Designing a minibinder against a Pseudomonadota lipoprotein

The chemical problem at this site was to cover greasy and charged surface with one small protein. The target, a lipoprotein from Pseudomonadota, presented hydrophobic helical side chains beside a strand rich in charges, and burying a charge without a partner is costly. All structures and binding verdicts here came from computation, not experiment.

Target sequence: MTKNIVWGLLVSTLCGCAGYADYPEAAKTPAPKDVSGVWMTSGPQKPLADPAAIATLIVSRSGDTLDCRQWQRTIERRGKLTWRGETLYNVNIKNEYNKITVTDGVMKYNRLTLLRVEKPTVECQAFAAYENGDYIFADRLAPEPQATKSHKKASGVERREKTK

Starting binder, 88 residues: FDEEIDRYVAALDLSDADKAAVRRKIDEKLAELPSDIYYAPYAVVPVDHDGRRFYVVILLEITEEEAESGEYGDGDGVYDLIIVEIPQ

Here is the predicted structure of the unmutated complex.
């Protein structure tokens, strides 16, 4: 009986991870113990928009992150920790990779120098829940779509035009 | 917008007097917002920080197109926050 066992065609290296994986596909890693927690700038730094600006990175033990920047407005951006080789990165929902290093309790991240603190600012804490000894970001960031159905402009604008 | 803010404040665990005080402080801060920016009211959240209790109004900055369509994303945004504290 003829049996043909022919293979030897290499399995194509059709790997979508030849570069950097996008945020949804990047493998999340639990935070190393020296990386988890709340990290905040102390005083002015050149990458910040203003000398009064504050940058906060909250790193959950599960490896989710919240990058919170505050000045006149607050900008929040979610991310997750991921390894690329032996280098730890934060990849955010904009698919930006930022290396994270911690040396002697000082974090270098996104051209910033951050120090560990016990709590985020009030502004940044509004975007994070703290439950069972860890930070959870999804519950605070889930919108309520019905809350926006009827608005086009800030109510302050409409209320401020009286006395004219 | 006002209806949403009223609903968020009504959900707080506060007396009616304290809810009115919170709402008045929110209105004072709303008057200070830029007049050329559209906002979607996202939430009013209590925040306990260093033994003090704050109420944070989260306003998402939206485009005119998003304001008209009612469609916008989450998890990535620019916010104006109104932070109020009522006297004890």
């Amino acid at each position: 009986m003829t049996k043909n066992i022919v293979w030897g065609l290499l399995v194509s290296t059709l790997c979508g991870c030849a570069g950097y994986a996008d945020y949804p596909e990047a493998a999340k890693t639990p935070a190393p113990k020296d990386v988890s927690g709340v990290w905040m700038t102390s005083g002015p730094q050149k990458p910040l928009a203003d000398p009064a600006a504050i940058a906060t990175l909250i790193v959950s033990r599960s490896g989710d992150t919240l990058d919170c920047r505050q000045w006149q407005r607050t900008i929040e951006r979610r991310g997750k920790l991921t390894w690329r080789g032996e280098t730890l990165y934060n990849v955010n929902i904009k698919n930006e990779y930022n290396k994270i290093t911690v040396t002697d309790g000082v974090m270098k991240y996104n051209r910033l120098t951050l120090l560990r603190v016990e709590k985020p600012t009030v502004e940044c804490q509004a975007f994070a829940a703290y439950e069972n000894g860890d930070y959870i970001f999804a519950d605070r960031l889930a919108p309520e779509p019905q809350a926006t159905k009827s608005h086009k402009k800030a109510s302050g604008v409409e209320r401020r035009e009286k006395t004219k | 917008f006002d209806e949403e803010i009223d609903r968020y404040v009504a959900a707080l665990d506060l007396s009616d007097a304290d809810k009115a005080a919170v709402r008045r402080k929110i209105d004072e801060k709303l008057a200070e917002l830029p007049s050329d920016i559209y906002y979607a009211p996202y939430a009013v959240v209590p925040v306990d920080h260093d033994g003090r209790r704050f109420y944070v109004v989260i306003l998402l900055e939206i485009t005119e197109e998003e304001a008209e369509s009612g469609e916008y994303g989450d998890g990535d945004g620019v916010y104006d926050l109104i932070i109020v504290e009522i006297p004890q």

The starting binder laid its sheet over the target's Val122, Ala126 and Phe127, paired its third strand with target Thr74, and aimed acidic side chains at target Arg73, Arg77 and Lys94. Each trial mutated the running best and was compared with it.

Trial 1. Phe1 to Tyr, at the binder's N-terminus, was predicted to be neutral. The ring still lay against target His151 but left Ser155, and the added hydroxyl found no hydrogen-bond partner. The starting design remained the running best.

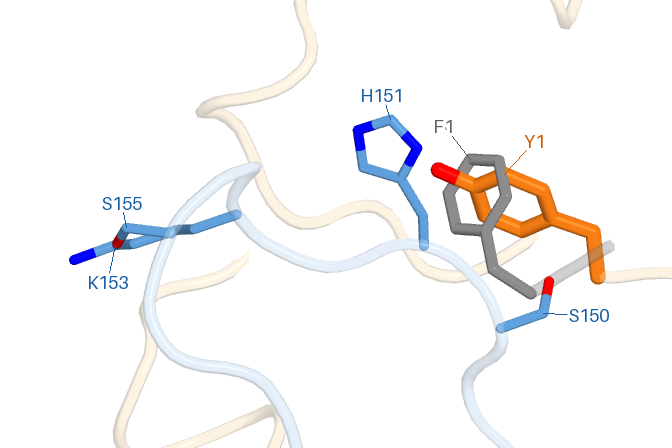
Phe1 to Tyr near target His151 and Ser155, with the old side chain gray, the new one orange and target residues blue. Dashes in these pictures mark polar contacts in a single prediction; some don't hold up in repeat predictions, and the text doesn't count them.

Trial 2. Phe1 to Leu, Gly70 to Glu and Tyr79 to Thr were together predicted to impair binding, and were dropped. Leu1 lost target His151, and Glu70, in a loop, held no contact. On the third strand, Thr79 still met target Thr74 and Phe127 but gave up the tyrosine's hydrogen bond to Glu76. No single mutation could be blamed.

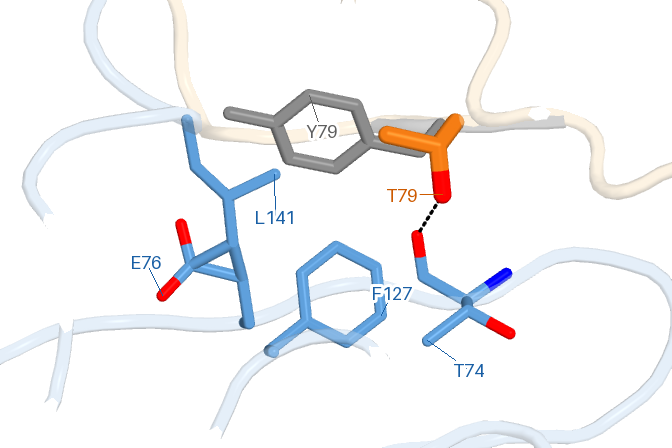
Tyr79 to Thr, with target Thr74, Glu76 and Phe127.

Trial 3. Leu30 to Pro was predicted to be beneficial and became the running best. Neither side chain at this loop position engaged the target, but the pose shifted: binder Tyr72 reached target Lys149, while binder Asp74 and Gly75 bonded to target Arg78. Proline restricts the backbone, so it may have acted indirectly through the loop's shape.

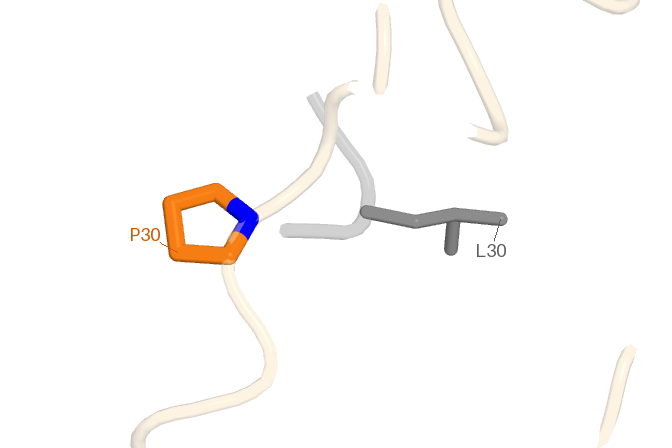
Leu30 to Pro, with the old binder overlaid on the new pose and no target residue close enough to draw.

Trial 4. For Val47 to Arg, on the first strand, the prediction was strongly deleterious. Valine had nestled against target Val122, Gln125 and Ala126. Arginine hydrogen-bonded to the helix backbone but abandoned Val122, suggesting that a long, charged chain was a poor substitute for compact hydrophobic contact. Valine stayed.

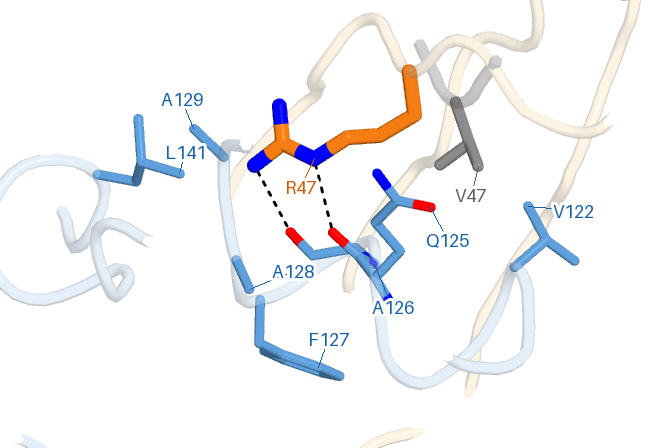
Val47 to Arg, with target Val122, Gln125, Ala126 and Ala129.

Trial 5. Three loop mutations, Asp50 to Ser, Tyr72 to Asp and Asp74 to Gln, were predicted to impair binding. Asp72 formed a salt bridge with target Lys149, but the other two mutations removed bridges to target Lys119 and Arg78. The trade seemed unfavorable, and the set was discarded.

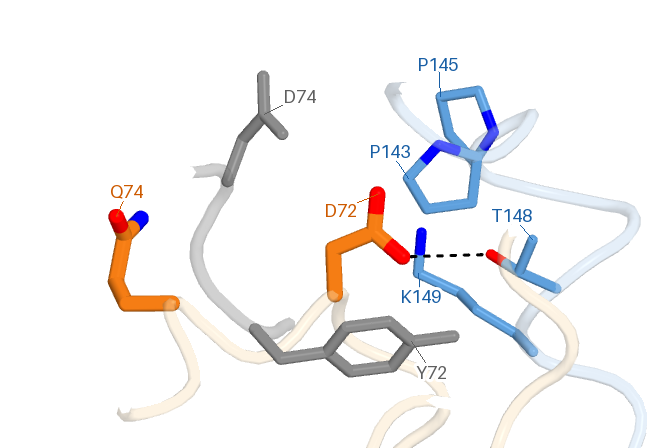
Tyr72 to Asp and Asp74 to Gln near target Thr148 and Lys149, with the old binder overlaid on the new pose.

Trial 6. Tyr8 to His with Tyr72 to Asp was predicted to be deleterious and was not kept. Position 8, in the first helix, lost target Pro143, and this time Asp72 made no bridge to replace the ring's contact with Lys149. Losing either aromatic contact could have mattered.

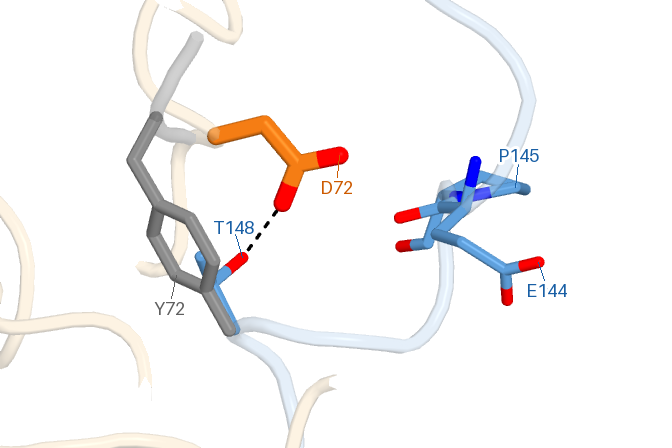
Tyr72 to Asp near target Glu144, Pro145 and Thr148, with the old binder overlaid on the new pose.

Trial 7. Pairing Tyr8 to His with Val47 to Gln was predicted to impair binding severely. His8 again missed target Pro143. Gln47 hydrogen-bonded to target Gln125 but, like arginine, let go of Val122, consistent with a preference for a nonpolar residue here. The running best stood.

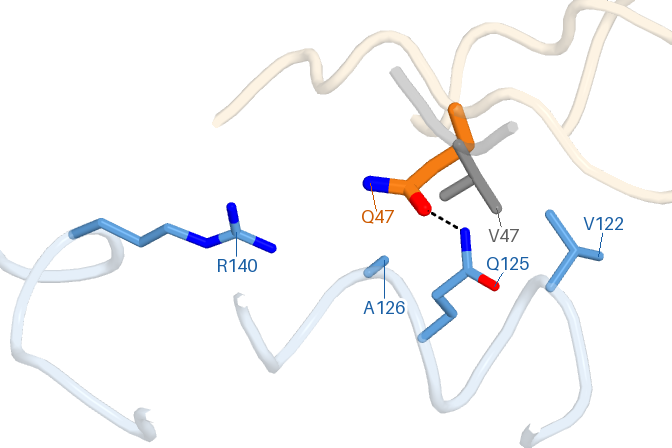
Val47 to Gln, with target Val122, Gln125 and Ala126.

Trial 8. Lys29 to Asp and Tyr79 to Asn were predicted to improve binding, and both were carried forward. Loop position 29 had no lasting target contact before or after. Asn79 lost target Glu76 but hydrogen-bonded to the Thr74 backbone and stayed against Phe127, much as threonine had. The contacts gained in trial 3 disappeared, and binder Asp74 now leaned on target Arg140. These changes did not explain the improvement.

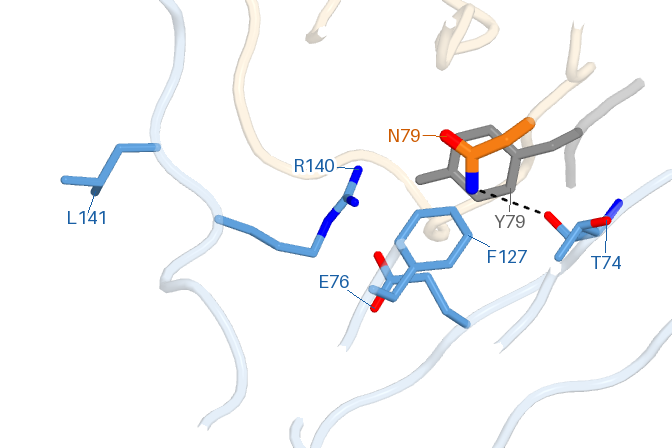
Tyr79 to Asn, with target Thr74, Glu76 and Phe127.

Trial 9. The combination of Phe1 to Met, Tyr42 to Lys and Asn79 to Trp was predicted to be beneficial, giving a new running best. Met1 grazed target Ser150 and His151, while Lys42, on the first strand, traded contact with Arg140 for a brush with Glu144. Trp79 restored a hydrogen bond to target Glu76 and kept Phe127, plausibly because indole offers both a donor and a broad nonpolar face. Binder Glu4 also bonded to target His151. The credit could not be divided.

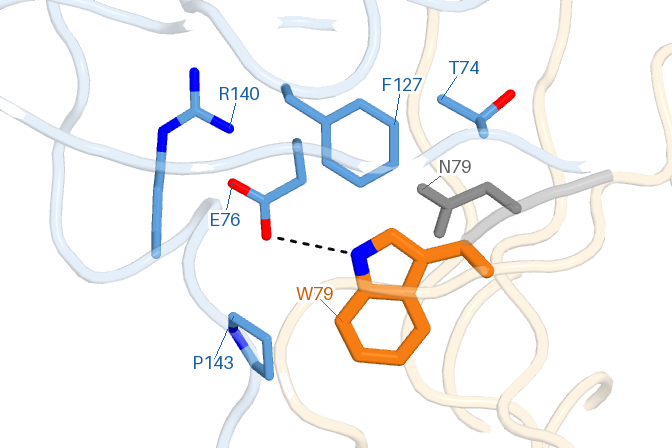
Asn79 to Trp, with target Thr74, Glu76 and Phe127.

Trial 10. A large impairment of binding was predicted for Asp36 to Ala with Ile83 to Met. Loop position 36 only skimmed target Arg160 either way. On the third strand, Met83 kept target Val122 but lost Glu123. Branched isoleucine may have fitted better, though the lost negative charge could also have counted. Both mutations were dropped.

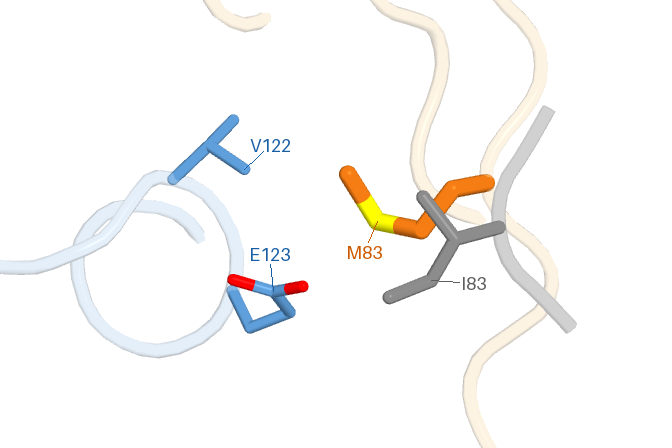
Ile83 to Met, with target Val122 and Glu123.

Trial 11. Asp80 to Gln, also on the third strand, was predicted to be neutral. A hydrogen bond replaced the salt bridge to target Arg73, suggesting that an uncharged polar partner sufficed here. The running best kept its aspartate.

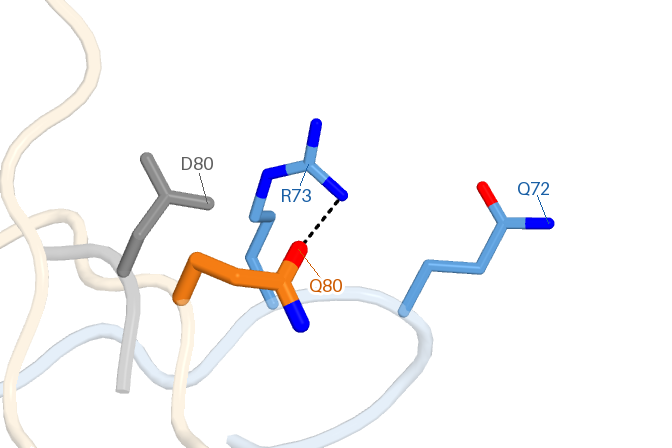
Asp80 to Gln, with target Gln72 and Arg73.

Trial 12. Met1 to Trp, Tyr8 to Arg and Ala31 to Arg were predicted to be strongly deleterious and were set aside. Trp1 drifted toward target Gly156 and Val157, and Arg31, in a loop, found no partner. Arg8 gained a salt bridge to target Glu144, while binder Glu4 lost its bond to His151. These modest changes hardly accounted for so large a decline.

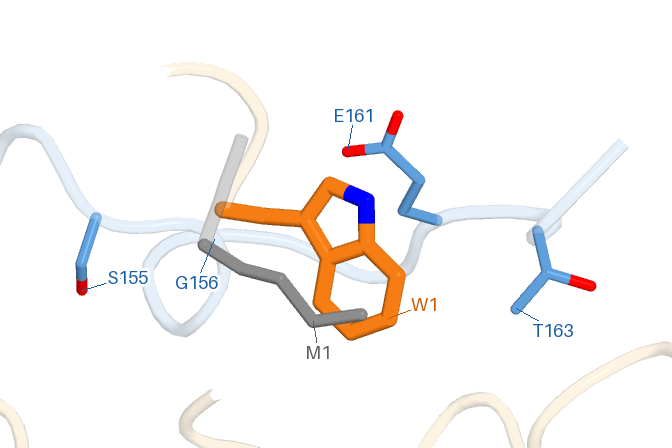
Met1 to Trp near target Ser155 and Gly156, with the old binder overlaid on the new pose.

Trial 13. With Leu33 to Arg, Glu61 to Lys and Ile83 to Met, predicted binding was greatly impaired. Reversing the charge at 61, on the second strand, removed a salt bridge to target Arg73, and binder Asp80 lost its bridge too. Arg33, in a loop, came near target Arg160, while Met83 kept both of isoleucine's partners. Positive charge facing arginines was a plausible cause, and nothing was retained.

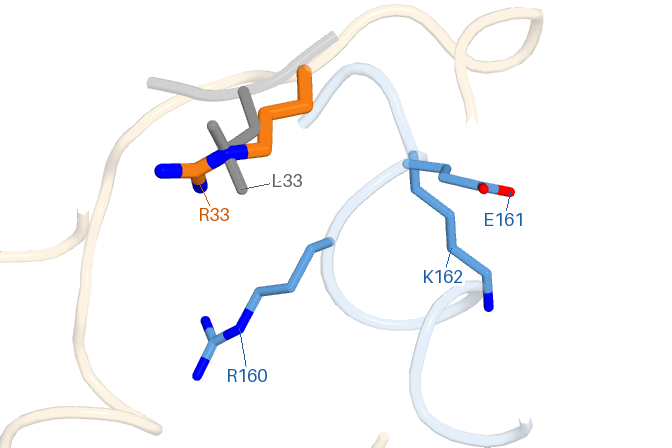
Leu33 to Arg near target Arg160, Glu161 and Lys162, with the old binder overlaid on the new pose.

Trial 14. Val56 to Thr, Glu66 to Pro and Asp76 to Ser were predicted to be highly deleterious and were discarded. The complex could not be modelled reliably, so the new contacts were unknown. Val56, on the second strand, had covered target Ala126, and Asp76, in a loop, had bridged target Arg77 and Lys94. Disturbing either, or placing proline in the third helix, might have been responsible.

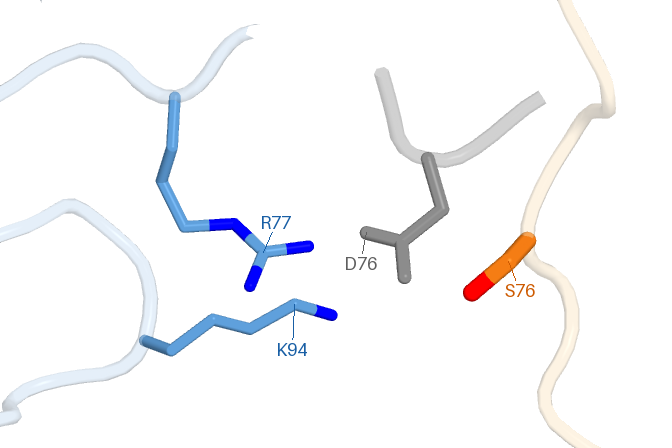
Asp76 to Ser near target Arg77 and Lys94, with the variant overlaid on the earlier design's pose.

Trial 15. Met1 to Phe with Ile37 to Val was predicted to impair binding. Phe1 lay against target Ser150 and His151 and made a backbone hydrogen bond to Lys149, while Val37, in a loop, made only glancing contact. Binder Glu4 lost its bond to target His151, and binder His49 left target Lys119, perhaps outweighing those gains. The running best was unchanged.

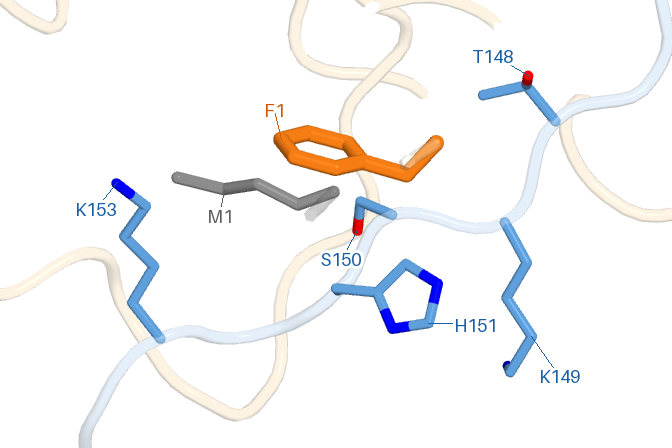
Met1 to Phe, with target Lys149, Ser150 and His151.

Trial 16. The prediction for Gly77 to Asn with Trp79 to Tyr was deleterious. Asn77, in a loop, added a hydrogen bond to target Glu76, whereas Tyr79 lost tryptophan's bond to that residue and picked up Leu141. Binder Asp76 also lost its bridge to target Lys94. The loop may have needed glycine's flexibility, but neither mutation was tested alone, and neither was kept.

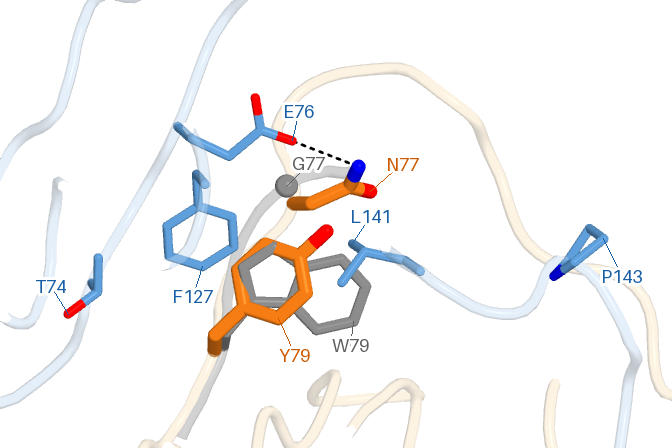
Trp79 to Tyr and Gly77 to Asn, with target Thr74, Glu76, Phe127 and Leu141.

Trial 17. Two loop mutations, Leu33 to Ala and Tyr38 to Phe, were predicted to impair binding sharply and were dropped. Ala33 brushed the target's tail around Arg160, and position 38 moved from Lys153 to Arg159. The binder's Glu4 bond to His151 and Asp80 bridge to Arg73 both vanished. Leu33 had held no stable target contact, so it may have supported the binder's own fold.

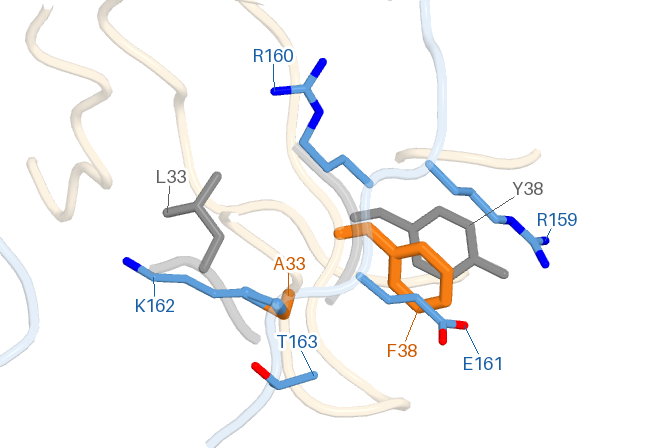
Leu33 to Ala and Tyr38 to Phe near target Arg159 and Arg160, with the old binder overlaid on the new pose.

The overall best was the design from trial 9, predicted to bind far better than the start, with a confidently modelled interface. It carried Phe1 to Met, Lys29 to Asp, Leu30 to Pro, Tyr42 to Lys and Tyr79 to Trp.

Final binder: MDEEIDRYVAALDLSDADKAAVRRKIDEDPAELPSDIYYAPKAVVPVDHDGRRFYVVILLEITEEEAESGEYGDGDGVWDLIIVEIPQ

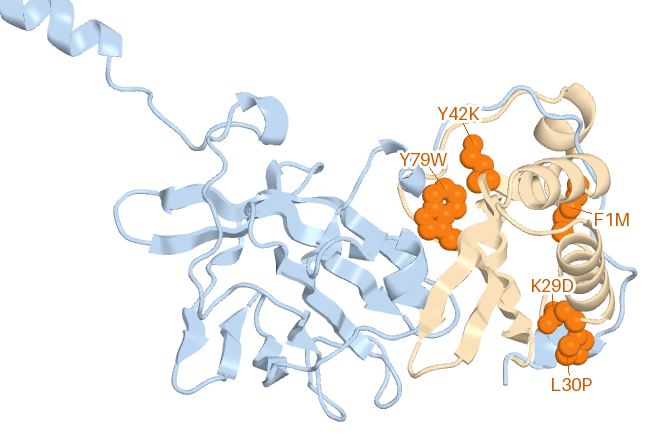
The final complex, with the target pale blue, the binder pale orange and side chains that differ from the start as orange spheres.

The predictions favored a hydrophobic sheet face over target Val122, Ala126 and Phe127, supplied by binder Val45, Val47, Phe54, Val56, Ile58 and Ile83. Along the target's strand, they favored backbone pairing with Thr74 and Glu76 through binder positions 79 and 77, with tryptophan at 79 in the best combination. They also favored acids at binder 61 and 76, facing target Arg73, Arg77 and Lys94, while position 80 accepted either aspartate or glutamine. Away from the interface, proline suited position 30.

The things to avoid were long polar side chains at 47 and, less certainly because they came in combinations, positive charge at 61, methionine at 83 and replacement of Leu33. An extra hydrogen bond or salt bridge was no assurance of better predicted binding when established contacts were lost.